Design review of a minibinder against a Nostoc nuclear transport factor 2 family protein

The starting design is a helical minibinder of 83 residues that lays its second and third helices across the strands of its target, a nuclear transport factor 2 family protein from an unclassified Nostoc. All structures and changes in binding described here are computed predictions, unconfirmed by measurement.

Target sequence: MANIRELMTTYYKSGTERDWSTWLSLLDDKIIVDEQLAGHLEGIESMRTLSKNLVKHYSKFEIKPTYMIVEGDEVCTAWVIDAITDTGVPIHAVGANFCRFQDNKIVYMQNFHDTIPFASDTAYKKLRH

Starting design: SEEEQEERDAEFAREVERLLEEIEAIARASPSKLERFMFALFRQNAEHHLREMREGDPRVNIEAVLRVVRHFLAFLRRRAARS

The predicted pose of the binder on its target:
């Protein structure tokens, strides 16, 4: 099995750099995501839509991991988001991500984060639509 | 009406307290270092939301807090079901 810590590091780097080809390559085709703001997402096409909406609604969306704990095929990552909306509003938030891997792909993901910085940001309501 | 909204908010607040007790009980009993780390981060985040709401921040209300709490509890329940 590949190094899960390296795979998760690549996930955050590619997402920040908007390298969506690499970012999507880490995801299982039937991935399940319970995203705190975007809601429940199923399948890689919903994640492709999410990536397009991140580009559309944020001029910057950087996610920096600050700590990772790996247990077996599971990983929890603490992170910081520094984002700028398409209207120039800066957002700074902290949170965590849980992923489970199978065959070197993420099969399940769940996020938990500070939602208050996003409350007046209408862009986050559009991420799943 | 304002009275109906106040009663709904009170019901949500009681539910939040009940769910936080359930979450804490599950986390304290967990043998998983990963789960306890997730709980520590969740707890900081939930306390932050409750504090900001109680201090009158208009960006957060009790229904938003309930969604945060339910979201984490669903994570814990899903993990328990897989084991």
């Amino acid at each position: 099995m590949a190094n899960i810590r390296e795979l998760m590091t690549t996930y955050y780097k590619s997402g920040t750099e908007r390298d969506w080809s690499t970012w999507l390559s880490l995801l299982d085709d039937k991935i399940i995501v319970d995203e705190q703001l975007a809601g429940h997402l199923e399948g890689i096409e919903s994640m492709r839509t999410l990536s397009k909406n991140l580009v559309k609604h944020y001029s910057k969306f950087e996610i920096k991991p600050t700590y990772m704990i790996v247990e077996g095929d599971e990983v929890c990552t603490a992170w910081v988001i520094d984002a700028i909306t398409d209207t120039g509003v800066p957002i700074h938030a902290v949170g965590a991500n849980f992923c489970r891997f199978q065959d070197n792909k993420i099969v399940y993901m769940q996020n938990f984060h500070d939602t208050i910085p996003f409350a007046s940001d209408t862009a986050y309501k559009k991420l799943r639509h | 009406s304002e009275e109906e909204q106040e009663e709904r908010d009170a019901e949500f607040a009681r539910e939040v307290e009940r769910l936080l007790e359930e979450i804490e009980a599950i986390a304290r009993a967990s043998p998983s270092k990963l789960e306890r780390f997730m709980f520590a981060l969740f707890r900081q985040n939930a306390e932050h939301h409750l504090r900001e709401m109680r201090e009158g921040d208009p960006r957060v209300n009790i229904e938003a807090v309930l969604r945060v709490v339910r979201h984490f509890l669903a994570f814990l329940r899903r993990r328990a079901a897989r084991s």

At the beginning of helix 2, binder S32, K33 and L34 hydrogen bond to target E71, while binder L34, F37, M38 and L41 cover a largely nonpolar surface that includes target Y67, I69, C76, A78, A96 and F98. Farther along, binder N45 and H49 meet the target stretch from H113 to I116, and binder E52, R59 and V60 gather around target I116. Helix 3 sets binder H71, F72 and F75 against target F112, and its arginines form salt bridges with target D34 and E74. This design is the first baseline, and each replacement is made on the baseline of the moment.

The first design makes the replacement N45I in helix 2, where the asparagine hydrogen bonds to the backbone of target H113 and D114. Applied to the baseline, N45I is predicted to favor binding. The isoleucine rests against target G95, F112 and H113. Binder F42 also gains target F112 and binder V68 gains target Q36, although binder H71 loses its hydrogen bonds to target Q110. Covering nonpolar surface is probably worth more here than polar bonds that water could supply equally well. N45I is carried forward.

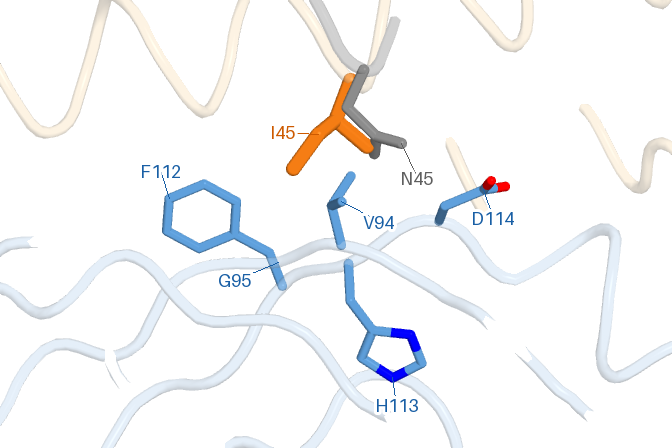
N45I beside target V94, G95, F112, H113 and D114, with the old side chain gray, the new one orange and target residues blue. Dashes in these pictures mark polar contacts in a single prediction; the text follows the consensus of the predictions, so the two can differ.

L41V shortens a helix 2 leucine that lies against target A78 and A96. The L41V variant is predicted to bind about as well, and the baseline stays. Valine retains only target A96, while binder F37 picks up target A78, so a neighbor may be making up for the shorter reach.

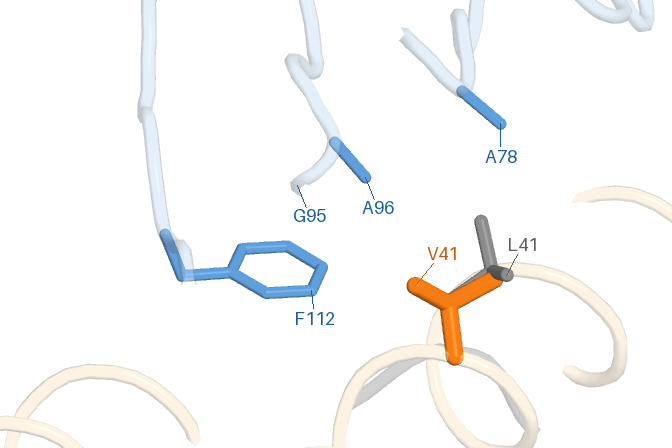
L41V with target A78, G95, A96 and F112.

R82Y replaces an arginine at the end of helix 3 that sits near the like charge of target R100. In predicted binding, it makes the binder inferior to the baseline. The tyrosine finds no lasting partner. Contacts also rearrange elsewhere, with binder I45 losing target G95 and F112, and binder M38 trading target F98 for A96. Those distant losses may outweigh any relief of repulsion.

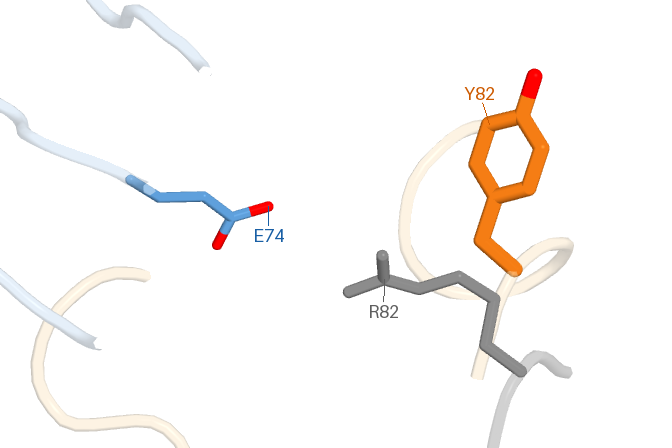
R82Y with target E74.

F72Q changes a helix 3 phenylalanine that only grazes target Q110. On the baseline, this replacement favors binding in the prediction. The glutamine hydrogen bonds to target Q110, and binder M38 now reaches that residue too, while the contacts of binder L41 with target A96 and binder I45 with target G95 drop out. An amide facing another amide can donate or accept a hydrogen bond, which likely suits this spot better than an underused ring. The baseline becomes N45I/F72Q.

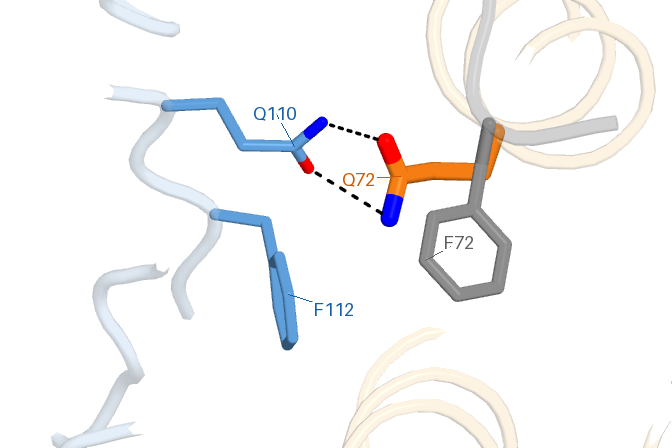
F72Q with target Q110 and F112.

F37Y adds a hydroxyl to the helix 2 ring that covers target Y67, I69, C76 and A78. The variant is expected to bind about as well as the baseline and is not adopted. Tyrosine touches the same residues, suggesting that the ring does the work and the hydroxyl is simply accommodated.

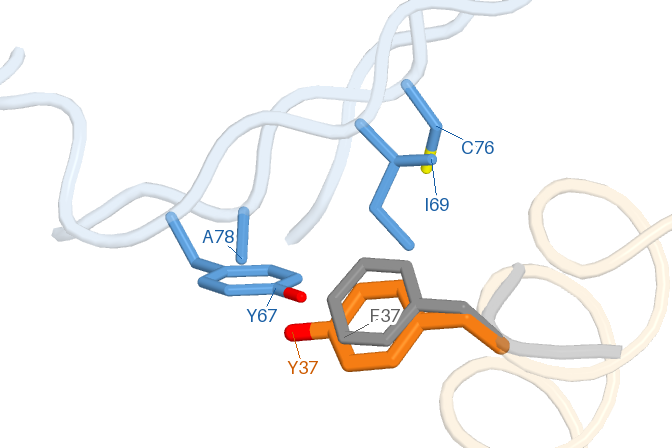
F37Y with target Y67, I69, C76 and A78.

F75D puts an aspartate in helix 3 where phenylalanine leans on target F98 and Y108. For modelled binding, this leaves the binder inferior to the baseline. The aspartate makes no consistent contact, and binder M38 loses target Q110. A short, charged side chain that prefers water is probably a poor substitute for a ring among aromatic neighbors.

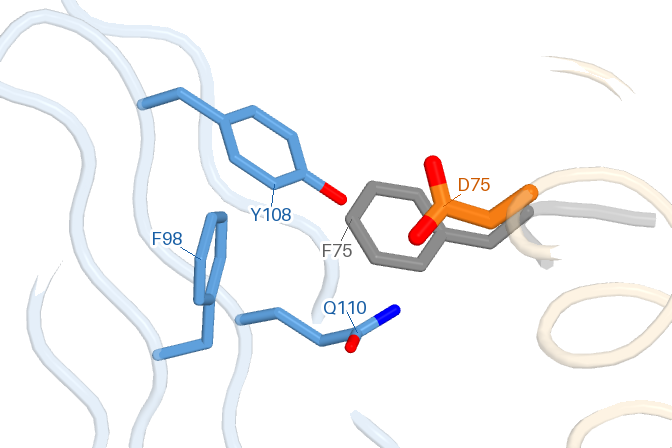
F75D with target F98, Y108 and Q110.

V68A trims a helix 3 valine that touches Q36 in a target loop. Applied to the baseline, it is computed to be binding-neutral, so valine stays. Alanine only brushes target Q36, which implies that this contact contributes little.

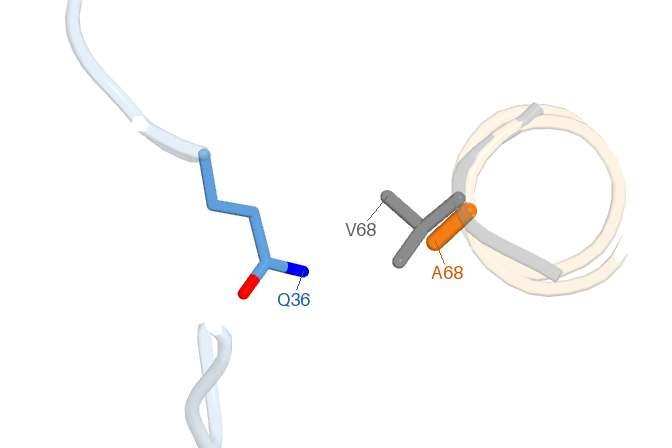
V68A with target Q36.

I45L returns to helix 2, where the isoleucine now contacts target F112 and H113. The I45L variant binds about as well in the prediction, and isoleucine is retained. Leucine keeps both contacts and adds target D114, to which binder H48 also forms a hydrogen bond. The additions bring no clear benefit, so nonpolar bulk seems to matter more at this position than the exact branching.

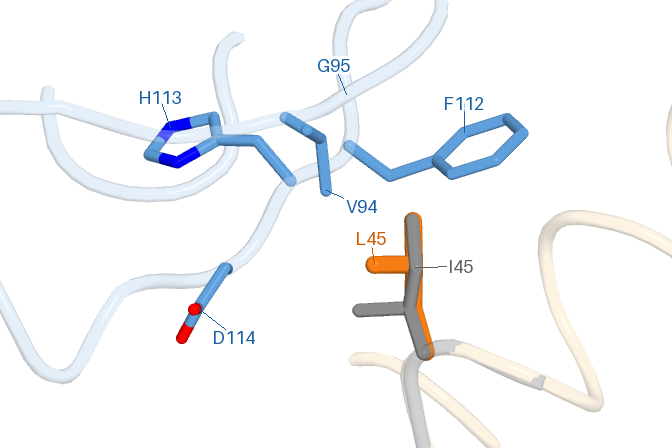
I45L with target V94, G95, F112, H113 and D114.

K33R exchanges one positive residue for another at the start of helix 2, where the lysine's backbone hydrogen bonds to target E71. In predicted binding the result is on par with the baseline, which is unchanged. Arginine preserves the bond and also touches target I69. A bond made by the backbone plausibly depends little on which of these side chains is attached.

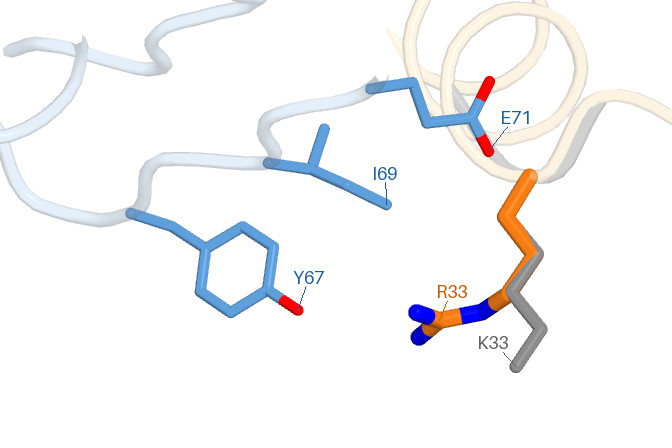
K33R with target Y67, I69 and E71.

R43K alters a helix 2 arginine that has no persistent contact with the target. The replacement is modelled as binding-neutral and is not carried forward. Lysine also stays clear of the target, and keeping the same charge away from the interface presumably disturbs little.

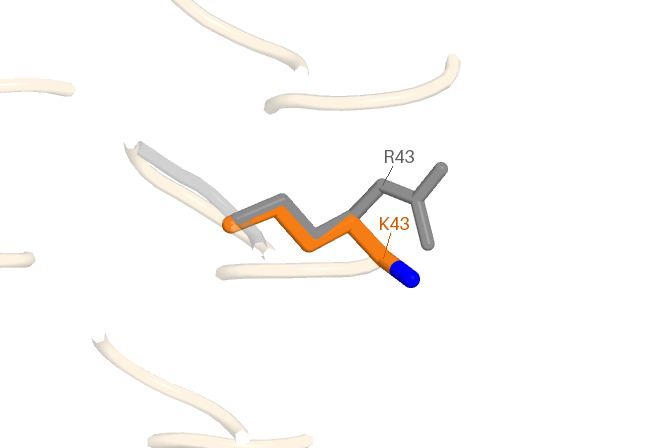
R43K, with no target residue near enough to be drawn.

D57A removes a carboxylate from the loop between helices 2 and 3, where the aspartate makes only glancing contact with target I116. The D57A variant is predicted to bind worse than the baseline. Alanine has no stable target contact, while binder L41 and I45 regain target A96 and G95, respectively. These contacts do not explain the decline. One possibility is that the aspartate helps shape the loop that presents binder R59 and V60.

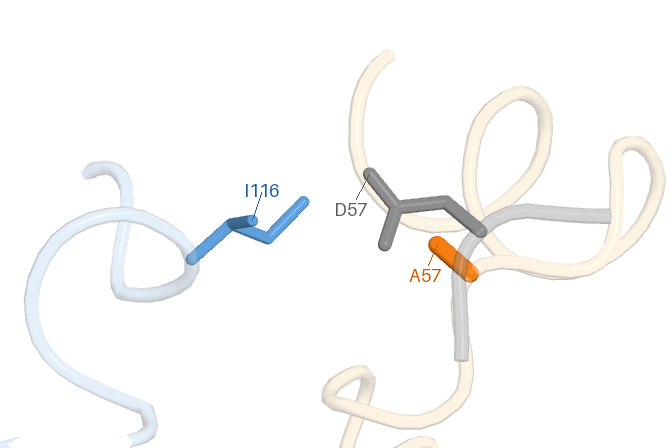
D57A with target I116.

H71P places proline in helix 3, where the histidine lies against target D34 and hydrogen bonds to it. In terms of computed binding, H71P makes the binder inferior to the baseline. Proline holds no contact with the target. It also lacks the backbone NH that a helix uses for hydrogen bonding, so the cost could come from the lost partner, from strain in the helix, or from both.

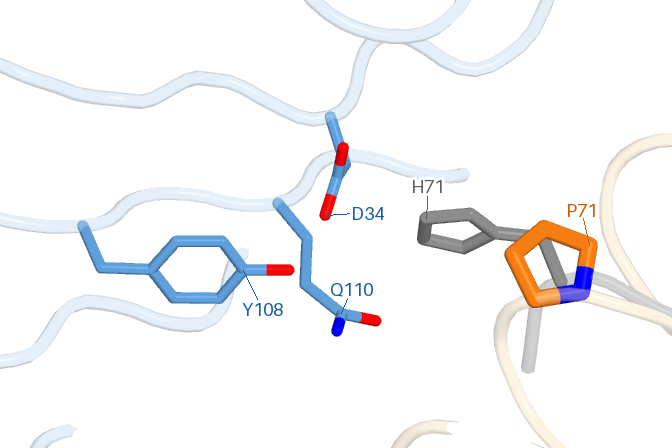
H71P with target D34, Y108 and Q110.

V68L enlarges the helix 3 valine next to target Q36. Applied to the baseline, it is expected to be neutral for binding, and valine again stays. Leucine reaches target F112 as well as Q36. With alanine, valine and leucine all faring alike, this position appears tolerant of nonpolar side chains of different sizes.

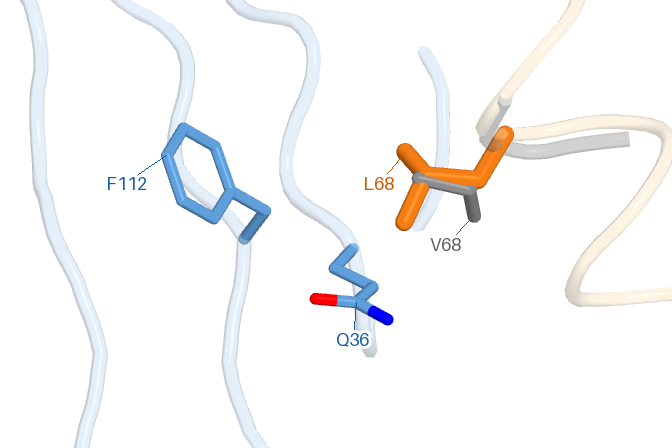
V68L with target Q36 and F112.

E52D shortens a helix 2 glutamate that rests against target I116. The variant is modelled to bind worse than the baseline. Aspartate still touches I116 and carries the same charge, so the contacts offer no clear explanation. Glutamate's extra methylene may cover the target isoleucine better while holding the charge farther from it.

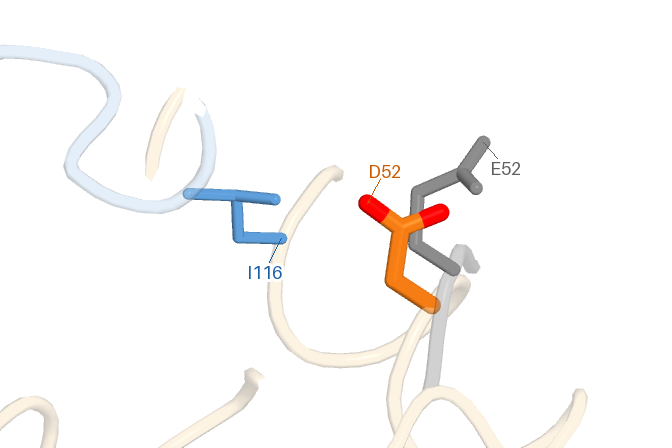
E52D with target I116.

Q72H replaces the helix 3 glutamine that hydrogen bonds to target Q110. Its predicted binding is inferior to that of the baseline. Histidine also bonds to Q110, but binder M38 loses its contact with that target residue, while binder L41 and I45 regain target A96 and G95. A hydrogen bond alone is apparently not enough. Since both phenylalanine and histidine trail glutamine, a flexible amide may fit here better than a rigid ring.

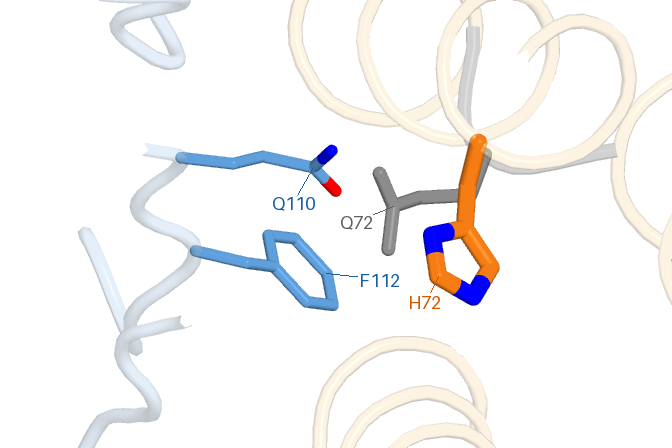
Q72H with target Q110 and F112.

R59I changes the binder loop arginine that lies along target I116 and A119. Applied to the baseline, R59I is predicted to disfavor binding strongly. Isoleucine keeps only target A119, and binder M38 loses target Q110. The arginine has no salt bridge to the target, so its value probably lies in a long side chain that spans both nonpolar residues, which the shorter, branched isoleucine does not do.

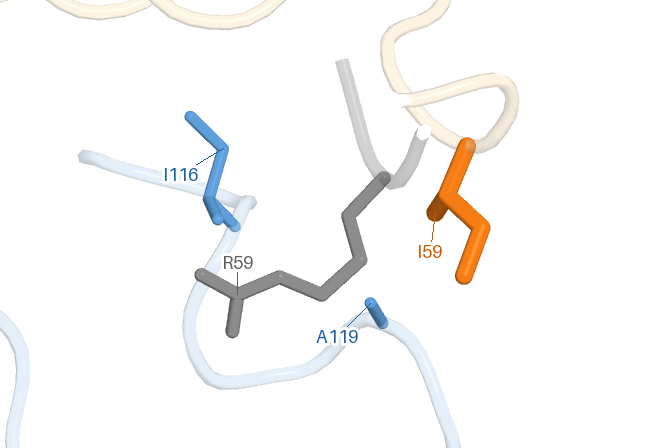
R59I with target I116 and A119.

R79L substitutes leucine for the helix 3 arginine that forms a salt bridge with target E74. The R79L variant is computed to bind far worse than the baseline. Leucine merely skims target F98 and R100. Among other shifts, binder M38 loses target F98 and Q110, and binder V68 loses target Q36. The charge pair likely both attracts the target and helps hold this end of the helix in position.

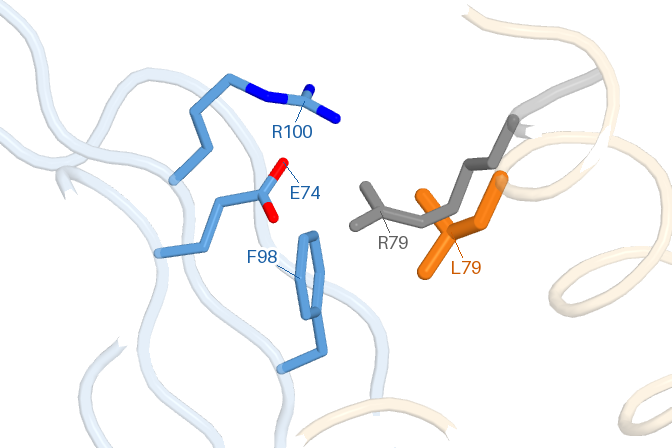
R79L with target E74, F98 and R100.

L34E introduces a glutamate early in helix 2, where leucine nestles among target I69, E71, E74, V75, C76 and F98. In predicted binding, it makes the binder far inferior to the baseline. The binder shifts on the target, the glutamate touches only target Y67 and I69, and binder S32 and K33 lose their hydrogen bonds to target E71. Burying a negative charge in a nonpolar site bordered by target glutamates is probably costly enough to displace the helix.

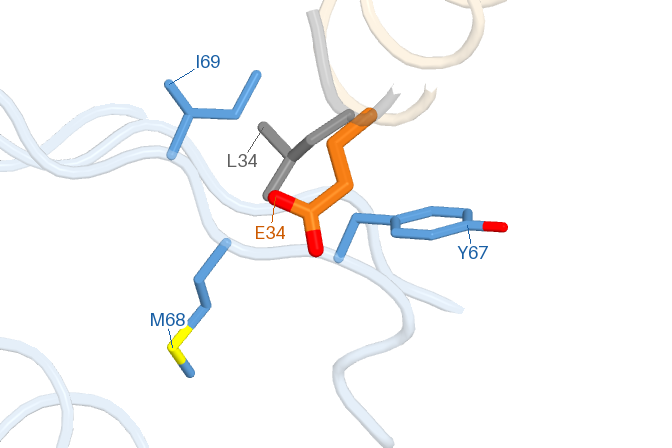
L34E with target Y67, M68 and I69, with the old binder laid onto the new pose.

The best design overall is N45I/F72Q. It is predicted to bind far better than the starting design, and its interface is modelled with confidence.

Final design: SEEEQEERDAEFAREVERLLEEIEAIARASPSKLERFMFALFRQIAEHHLREMREGDPRVNIEAVLRVVRHQLAFLRRRAARS

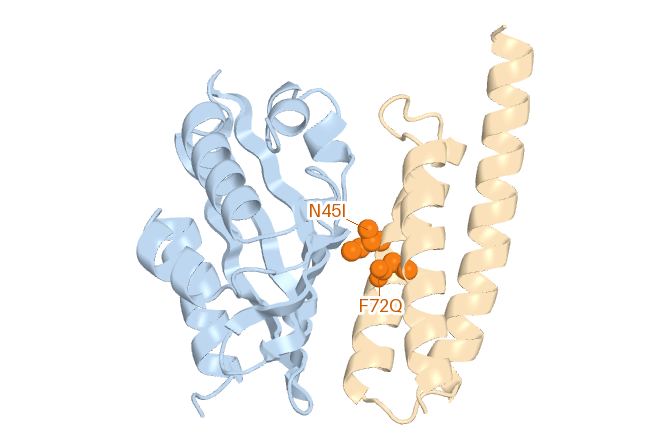
The whole final complex, with the target pale blue, the binder pale orange and the side chains changed by N45I/F72Q as orange spheres.

The predictions favor a binder that presents a nonpolar face of helix 2 to the target's strands. That means leucine at binder position 34 for the site around target I69, C76 and F98, an aromatic ring at 37, and isoleucine or leucine in preference to asparagine at 45, beside target F112 and H113. On helix 3 they favor histidine at 71 for target D34, glutamine at 72 for target Q110, phenylalanine at 75 for target F98 and Y108, and arginine at 79 for target E74. Around target I116, they prefer the long side chains of binder E52 and R59. Binder S32, M38, F42, H49 and V60 also take part in the modelled interface, but their preferences are untested.

Conservative replacements at binder positions 33, 37, 41, 43 and 68 make little predicted difference. The changes most strongly disfavored are a negative charge at 34, a shorter branched residue at 59 and loss of the salt bridge at 79. The predictions also argue against aspartate at 52 or 75, proline at 71, and either ring tried at 72. Binder D57 and R82 are worth keeping despite their sparse contacts, since the replacement tried at each lowers predicted binding.